# Side-chain replacements in a minibinder for glycine cleavage system H protein 2

The starting design was an 89-residue helical minibinder, modelled with its first two helices against glycine cleavage system H protein 2. All structures and binding effects described here, however plausible, were predicted rather than measured.

Target sequence: MSNIPAELRYAQSHEWARLEADGSVTVGISDHAQEALGDVVFIELPELGKTLAAGQEAGVVESVKAASDIYSPIGGEVIAINEALADTPEDVNNDPYVSWFFKLKPSNPAELDKLLDAAGYQAAVDAEG

Starting design: PSFEDEYDAVKYFIFKYVIRELRGKPAELRRVGRILARFFRKVEEDEPLSDAEIDASLAEFSGDFARELKRKLKFYLGFLIRYRAWLRQ

Backbone model:
């Protein structure tokens, strides 16, 4: 059973977004996403300083069996990347909600309101299978 | 062992090697990682991948890391290709 923390917002494409106290937004992939991928061997993170649009391709997660694009859940500038995760990509399988990928300075914070809450994301996961 | 088991093991080994060698170099890791992902996809889909293509794809990289990576790729991807051919007999 996938864990879906109540405090996060979720994209249909399985990215999570956490609004931080300083107004930045932290992005990762859900427990459901890492289960579907299997053993992660490589994570392509976005370039620091790049401006992304909501839904824009931001990177890739490569597992032994599959690859999946990572889409930015909201628009914003990439202000941090998790280099430690890139060095130990399997951490995403163990702790997907601790294993953040990148942080954004949002262009429009209201875009978070368009994302799924935990209940909405649970419904989306259930509908997939 | 199945082709899939050998493929998974080789993929895991090569990516772990590259991540260790490029620790703290995210720009280089991203570039090499994209190349590796393409090579493994070609092998998985039984598309041709020659030693010359490996050399050409990694031509921008130099030094002991690049030389050893090219050597490992030629050896292990070549093994996967020959192993699949052997299994099909």
């Amino acid at each position: 059973m996938s864990n879906i923390p109540a405090e996060l917002r979720y994209a249909q494409s399985h990215e999570w977004a956490r609004l931080e106290a300083d107004g930045s937004v932290t992005v990762g992939i859900s427990d459901h996403a890492q289960e579907a991928l299997g053993d992660v061997v490589f994570i392509e993170l976005p370039e620091l300083g790049k401006t992304l649009a909501a839904g824009q391709e931001a990177g890739v997660v490569e597992s032994v069996k599959a690859a999946s694009d990572i889409y930015s859940p909201i628009g914003g500038e990439v202000i941090a990347i998790n280099e430690a995760l890139a060095d130990t990509p399997e951490d995403v399988n163990n702790d997907p909600y601790v294993s953040w990928f990148f942080k954004l300075k949002p262009s429009n914070p209201a875009e978070l309101d368009k994302l799924l809450d935990a209940a909405g994301y649970q419904a989306a996961v259930d509908a997939e299978g | 062992p199945s082709f899939e088991d050998e493929y998974d093991a080789v993929k895991y080994f090569i990516f772990k090697y590259v991540i260790r060698e490029l620790r703290g170099k995210p720009a280089e890791l991203r570039r090499v990682g994209r190349i590796l992902a393409r090579f493994f996809r070609k092998v998985e889909e039984d598309e041709p991948l020659s030693d010359a293509e490996i050399d050409a794809s990694l031509a921008e990289f130099s030094g002991d890391f690049a030389r050893e990576l090219k050597r490992k790729l030629k050896f292990y991807l070549g093994f996967l290709i020959r192993y699949r051919a052997w299994l099909r007999q």

On binder helix 1, F15 rested on a hydrophobic strand patch formed by target V41 and F42, while I19 lay against target D87 and P89. Binder D8 and K11 both touched target V64, a loop residue. K11 also formed a salt bridge with target E62 and a hydrogen bond to the backbone of target S63, and binder K16 paired with target E90.

On binder helix 2, L29 met target F42 and A86. Binder R30 and R34 both lay against target E44, forming salt bridges with target E47 and E44, respectively. Below, residues belong to the binder unless marked as the target's.

## Step 1: L29I

The replacement L29I, in helix 2, made predicted binding much stronger. Leucine had touched target F42 and A86, whereas isoleucine sat against target A86 and D87. Nearby, the G24 backbone gained a hydrogen bond to target D87, and R30 left target E44 and paired with target E83. The β-branched side chain may have seated this end of the helix better against the target helix. L29I was carried forward.

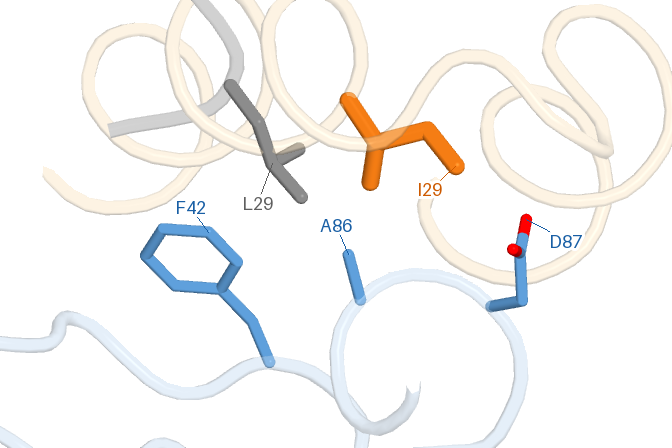
L29I beside target F42, A86 and D87, with the old side chain in gray, the new one in orange and target residues in blue. In every panel, a dashed line is a polar contact in that particular model; the text goes by what most predictions agree on, which may be fewer bonds.

## Step 2: F15W and R34V

With F15W in helix 1 and R34V in helix 2, predicted binding was far weaker than for the best design so far. F15 had covered target V41 and F42, and R34 had lain along target F42 and E44. The variant could not be placed reliably. A bulkier ring or the loss of arginine's reach and charge could each have contributed, and neither replacement was kept.

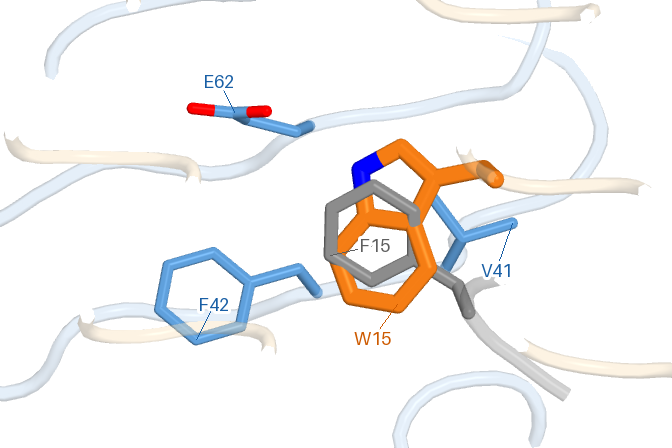
F15W with target V41, F42 and E62.

## Step 3: D8V and I19D

Combining D8V and I19D in helix 1 weakened predicted binding greatly, and the pair was dropped. Valine preserved the contact with target V64 but lost aspartate's salt bridge to target K65. D19 only grazed the surface around target D87 and P89, where isoleucine had packed. A carboxylate beside an acidic target residue was a plausible cause, although the two effects were not separated.

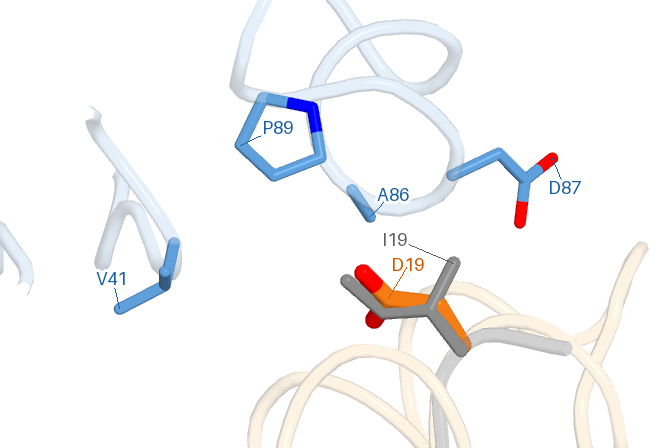
I19D among target V41, A86, D87 and P89.

## Step 4: R34N

Predicted binding was weaker with R34N, so arginine stayed. Asparagine still reached target F42 but no longer met target E44, and the salt bridge between R30 and target E83 disappeared. A short, neutral side chain probably suited this acidic edge less well than a long, positive one.

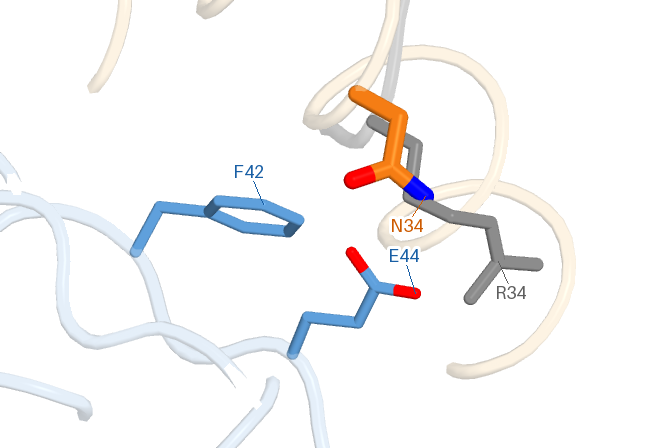
R34N next to target F42 and E44.

## Step 5: D8A

D8A gave stronger predicted binding and joined L29I in the best design so far. Alanine remained against target V64 while giving up the salt bridge to target K65. An exposed salt bridge often contributes little, and alanine favors a helix more than aspartate does, which may explain the net gain.

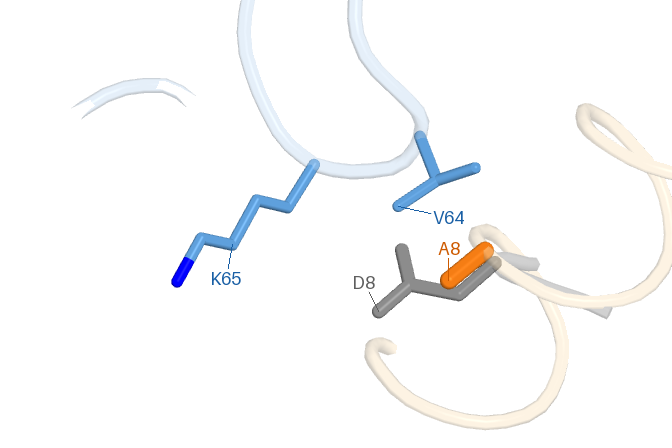
D8A facing target V64 and K65.

## Step 6: R30Q

R30Q, in helix 2, left predicted binding about the same and was not adopted. Glutamine exchanged the salt bridge with target E83 for hydrogen bonding to the backbone of target I43 and L45. I29 picked up target F42, while R34 lost that contact and formed a salt bridge with target E44. The gains and losses apparently balanced.

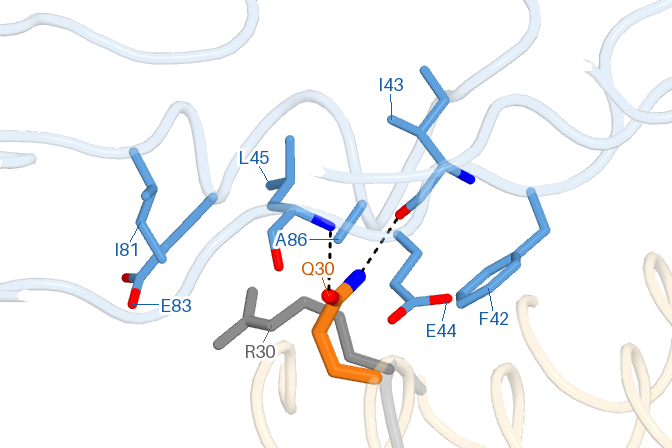
R30Q with nearby target residues, including I43, L45 and E83.

## Step 7: Y7L and F15Q

The helix 1 pair Y7L and F15Q produced far weaker predicted binding and was discarded. No dependable binding arrangement emerged. Y7 had only brushed target V64, whereas F15 had covered target V41 and F42. Putting a polar amide on that hydrophobic patch was therefore the likelier cause, though this step did not isolate it.

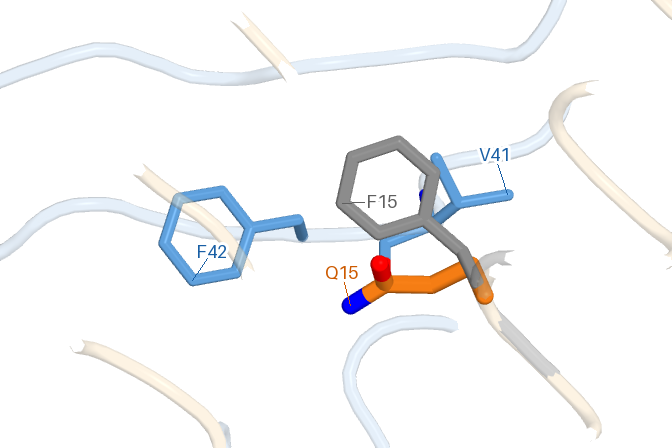
F15Q laid onto the earlier design's pose, with target V41 and F42.

## Step 8: P26S

Predicted binding hardly moved with P26S in helix 2, and proline was retained. Proline had rested against target E83, and serine hydrogen-bonded to the same residue. The small polar contact seemed to be worth about as much as the packing it replaced.

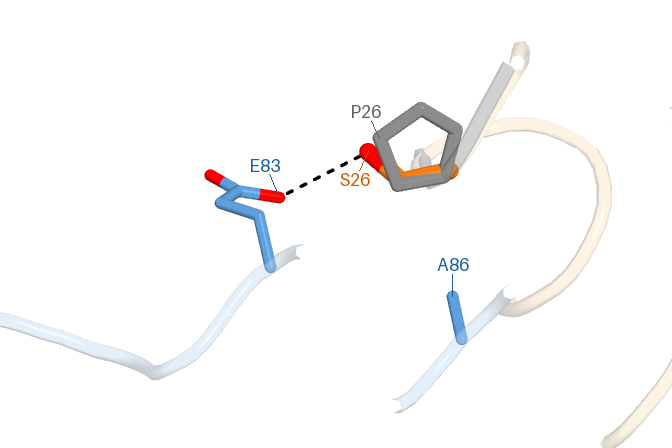
P26S near target E83 and A86.

## Step 9: R23H and R34K

Together, R23H in the loop after helix 1 and R34K made predicted binding much weaker. R23 had made only marginal contact with target D87, while R34 had lain against target F42 and E44. The variant's placement was too uncertain for contacts to explain the loss, which occurred even though position 34 stayed positive. Both arginines were kept.

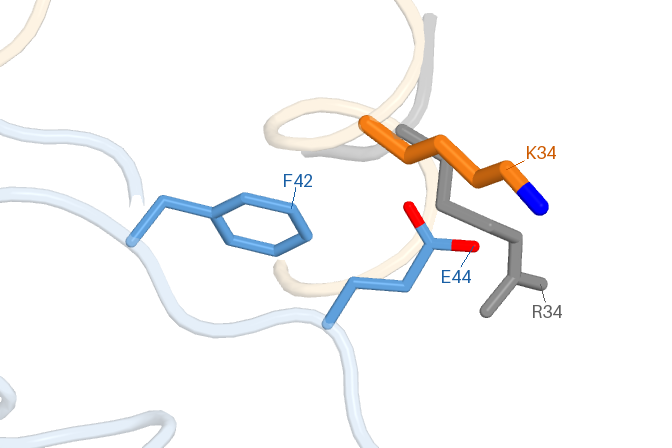
R34K superimposed on the earlier design's pose, beside target F42 and E44.

## Step 10: R30Q and F39L

Pairing R30Q with F39L in helix 2 had no appreciable effect on predicted binding, and neither was carried forward. Glutamine again traded the salt bridge with target E83 for hydrogen bonding to the backbone of target I43 and L45, this time also packing against the latter. Contact with target F42 passed from R34 to I29. Neither side chain at position 39 engaged the target consistently.

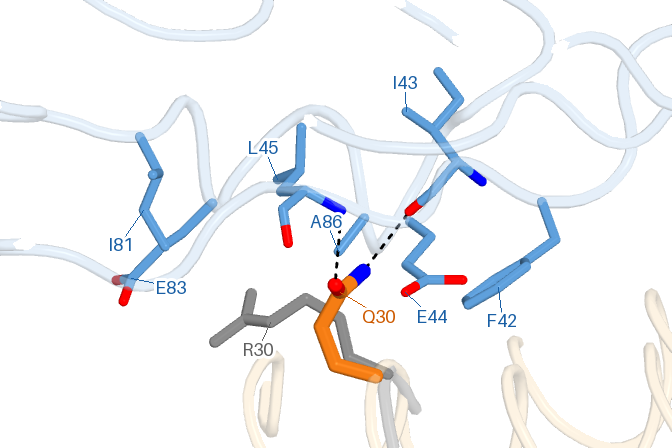
R30Q and its target neighbors, including F42, I43, L45 and E83.

## Step 11: K11H

K11H, in helix 1, sharply weakened predicted binding and was set aside. Lysine had combined a salt bridge to target E62, a hydrogen bond to the backbone of target S63, and packing against target S63 and V64. Histidine only hydrogen-bonded to target E62. Contacts also shifted elsewhere, with I29 losing target A86 and Y12 gaining target V41. The shorter, mostly neutral ring probably could not serve both the acid and the adjoining backbone.

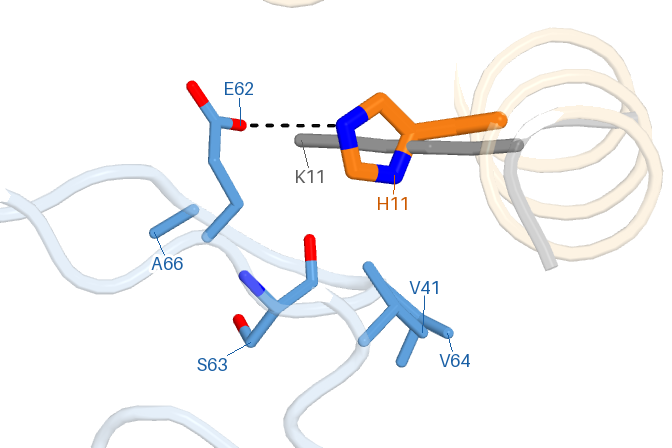
K11H with target V41, E62, S63, V64 and A66.

## Step 12: K16N

After K16N in helix 1, predicted binding was essentially unchanged. The salt bridge to target E90 was lost, and asparagine merely skimmed target V41. This suggested that the charge pair added little, but with no gain from the replacement, lysine remained.

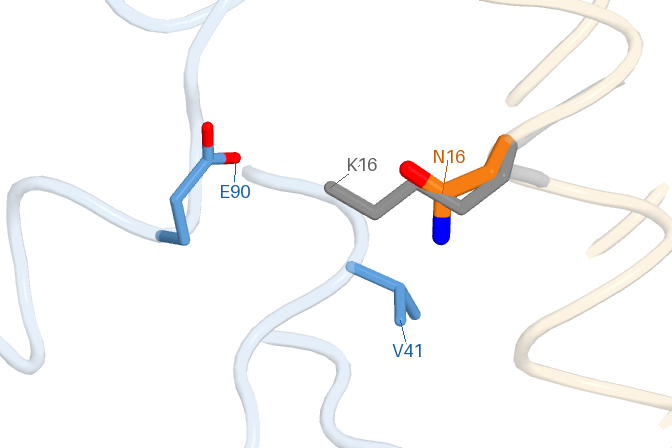
K16N near target V41 and E90.

## Step 13: R30E and G78A

Much weaker predicted binding followed R30E and G78A, so the pair was not kept. The variant had no reliable position on the target. R30 had paired with target E83, whereas G78, in helix 4, had no persistent target contact. Repulsion between glutamate and the acidic surface was a reasonable explanation, but an effect of G78A on the binder's fold could not be excluded.

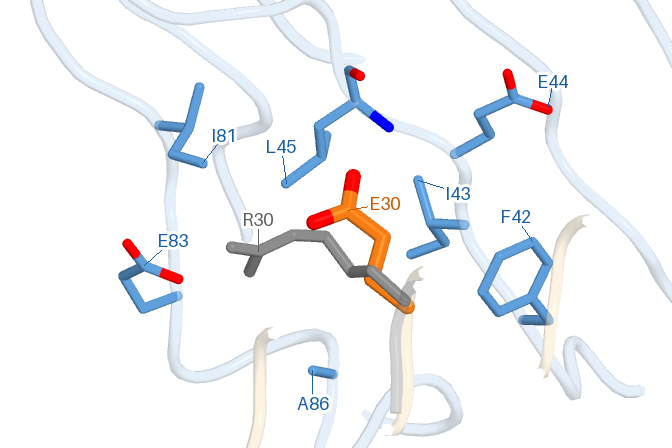
R30E laid onto the earlier design's pose, with target residues including E44, L45 and E83.

## Step 14: R23V

The loop replacement R23V weakened predicted binding and was dropped. Both side chains made only glancing contact with target D87, so local contacts did not explain the result. R30 lost its salt bridge to target E83, and R34 left target F42 while pairing with target E44. Valine may have altered the loop and, through it, the seating of helix 2.

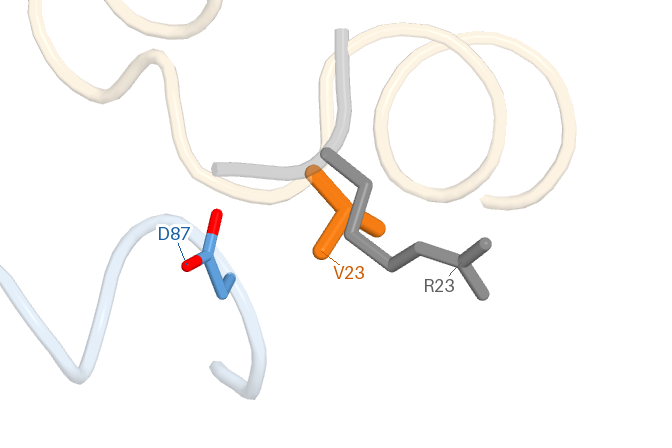
R23V beside target D87.

## Step 15: R30K and E44Q

R30K and E44Q, both in binder helix 2, made predicted binding stronger, and both entered the best design so far. Lysine gave up the salt bridge to target E83 and sat loosely near target F42, E44, L45 and E47. Binder E44 had scarcely reached target K65, but Q44 hydrogen-bonded to its backbone.

Elsewhere, I29 shifted from target D87 to target F42, R34 exchanged target F42 for a salt bridge with target E44, and R41 lost its pairing with target E62. The new hydrogen bond and the removal of a negative charge facing an acidic protein may have helped, but neither replacement could be credited alone.

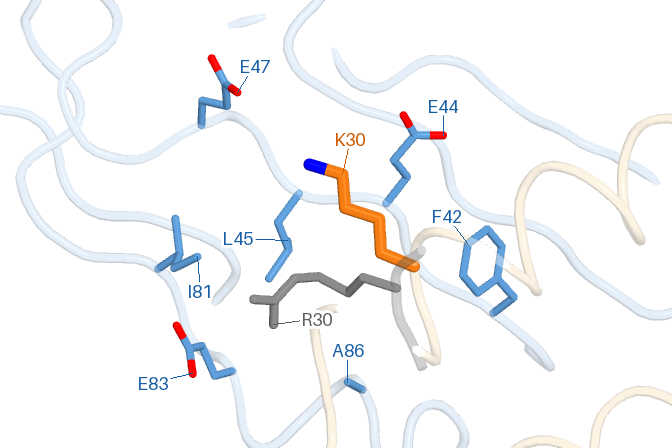
R30K among target residues including F42, E44, L45, E47 and E83.

## Step 16: F15M

With F15M, predicted binding became far weaker, and phenylalanine stayed. Methionine still touched target V41 and F42, and K11 lost its packing against target E62. These modest differences did not account for so large a loss. A flexible chain presumably covered the patch less well than a flat, rigid ring.

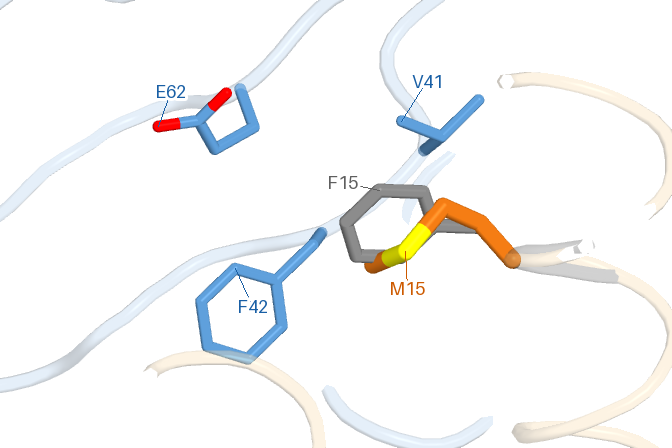
F15M with target V41, F42 and E62.

## Step 17: F15W

On its own, F15W gave much weaker predicted binding and was not adopted. Tryptophan met target V41 and F42 as phenylalanine had. However, Q44 lost its hydrogen bond to the backbone of target K65, while K30 gained one to the backbone of target L45. The larger ring may have shifted the binder away from its better fit.

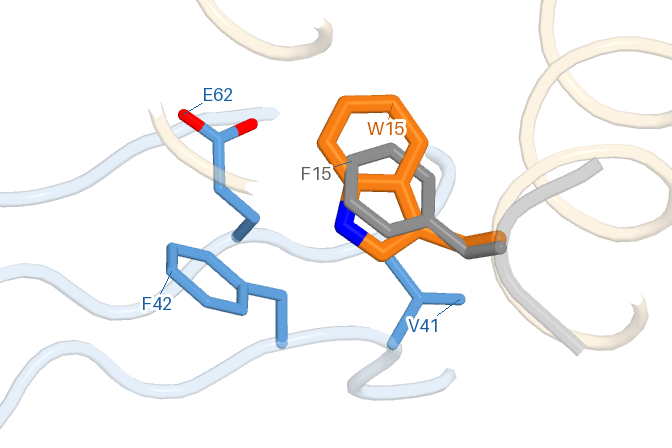
F15W alongside target V41, F42 and E62.

## Step 18: A8Y

A8Y left predicted binding at about the same level, so alanine was retained. Tyrosine kept the contact with target V64 and extended it to target K65. The position apparently had room for a large side chain, but the added contact brought no clear benefit.

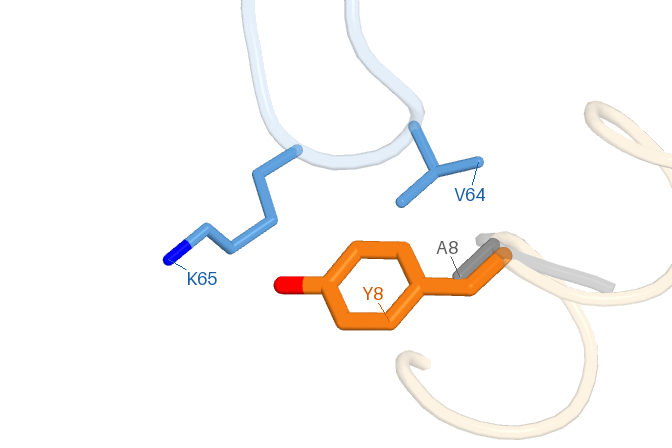
A8Y next to target V64 and K65.

## Step 19: F15N

Predicted binding was far weaker with F15N, which was discarded. The variant could not be positioned with confidence. Small, polar asparagine probably could not replace the ring's packing on target V41 and F42. Taken with the methionine and tryptophan results, this suggested that both shape and hydrophobicity mattered here.

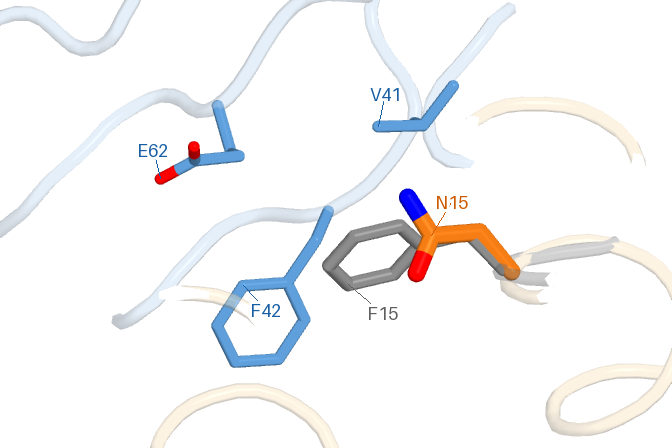
F15N overlaid on the earlier design's pose, with target V41, F42 and E62.

## The final design: D8A, L29I, R30K and E44Q

The best design overall came from step 15 and carried D8A, L29I, R30K and E44Q. Its predicted binding was much stronger than that of the starting design, and its interface was modelled with confidence.

Final design: PSFEDEYAAVKYFIFKYVIRELRGKPAEIKRVGRILARFFRKVQEDEPLSDAEIDASLAEFSGDFARELKRKLKFYLGFLIRYRAWLRQ

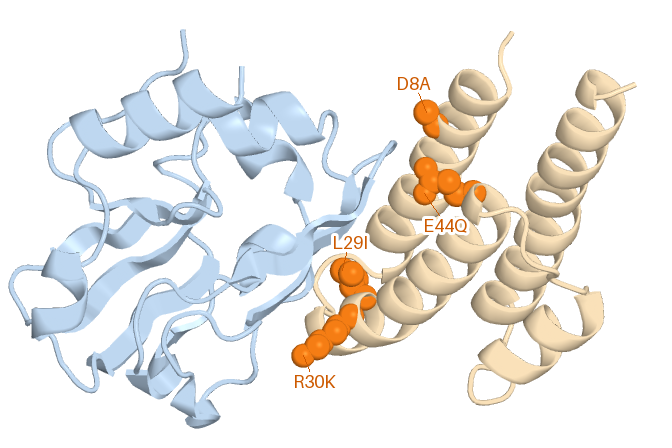
The final complex, with the target in pale blue, the binder in pale orange and the side chains that differ from the start as orange spheres.

## What this target wants from a binder

On helix 1, the predictions favored phenylalanine at position 15 over target V41 and F42, and lysine at position 11 reaching target E62 and the backbone of target S63. Alanine or tyrosine at position 8 suited the site at target V64 better than aspartate. I19 lay against target D87 and P89, although it was only tested in a paired replacement.

On helix 2, they favored isoleucine over leucine at position 29, near target F42 and A86, and arginine at position 34 beside target E44. K30 and Q44 were favored as a pair, with the glutamine bonding to the backbone of target K65. The salt bridges from positions 8, 16 and 30 appeared dispensable, and position 26 accepted serine as readily as proline.

The predictions argued against methionine, tryptophan or a polar amide at position 15, histidine at 11, asparagine at 34 and valine at loop position 23. New negative charges at positions 19 and 30, facing acidic parts of the target, also appeared best avoided, though that evidence came only from paired replacements.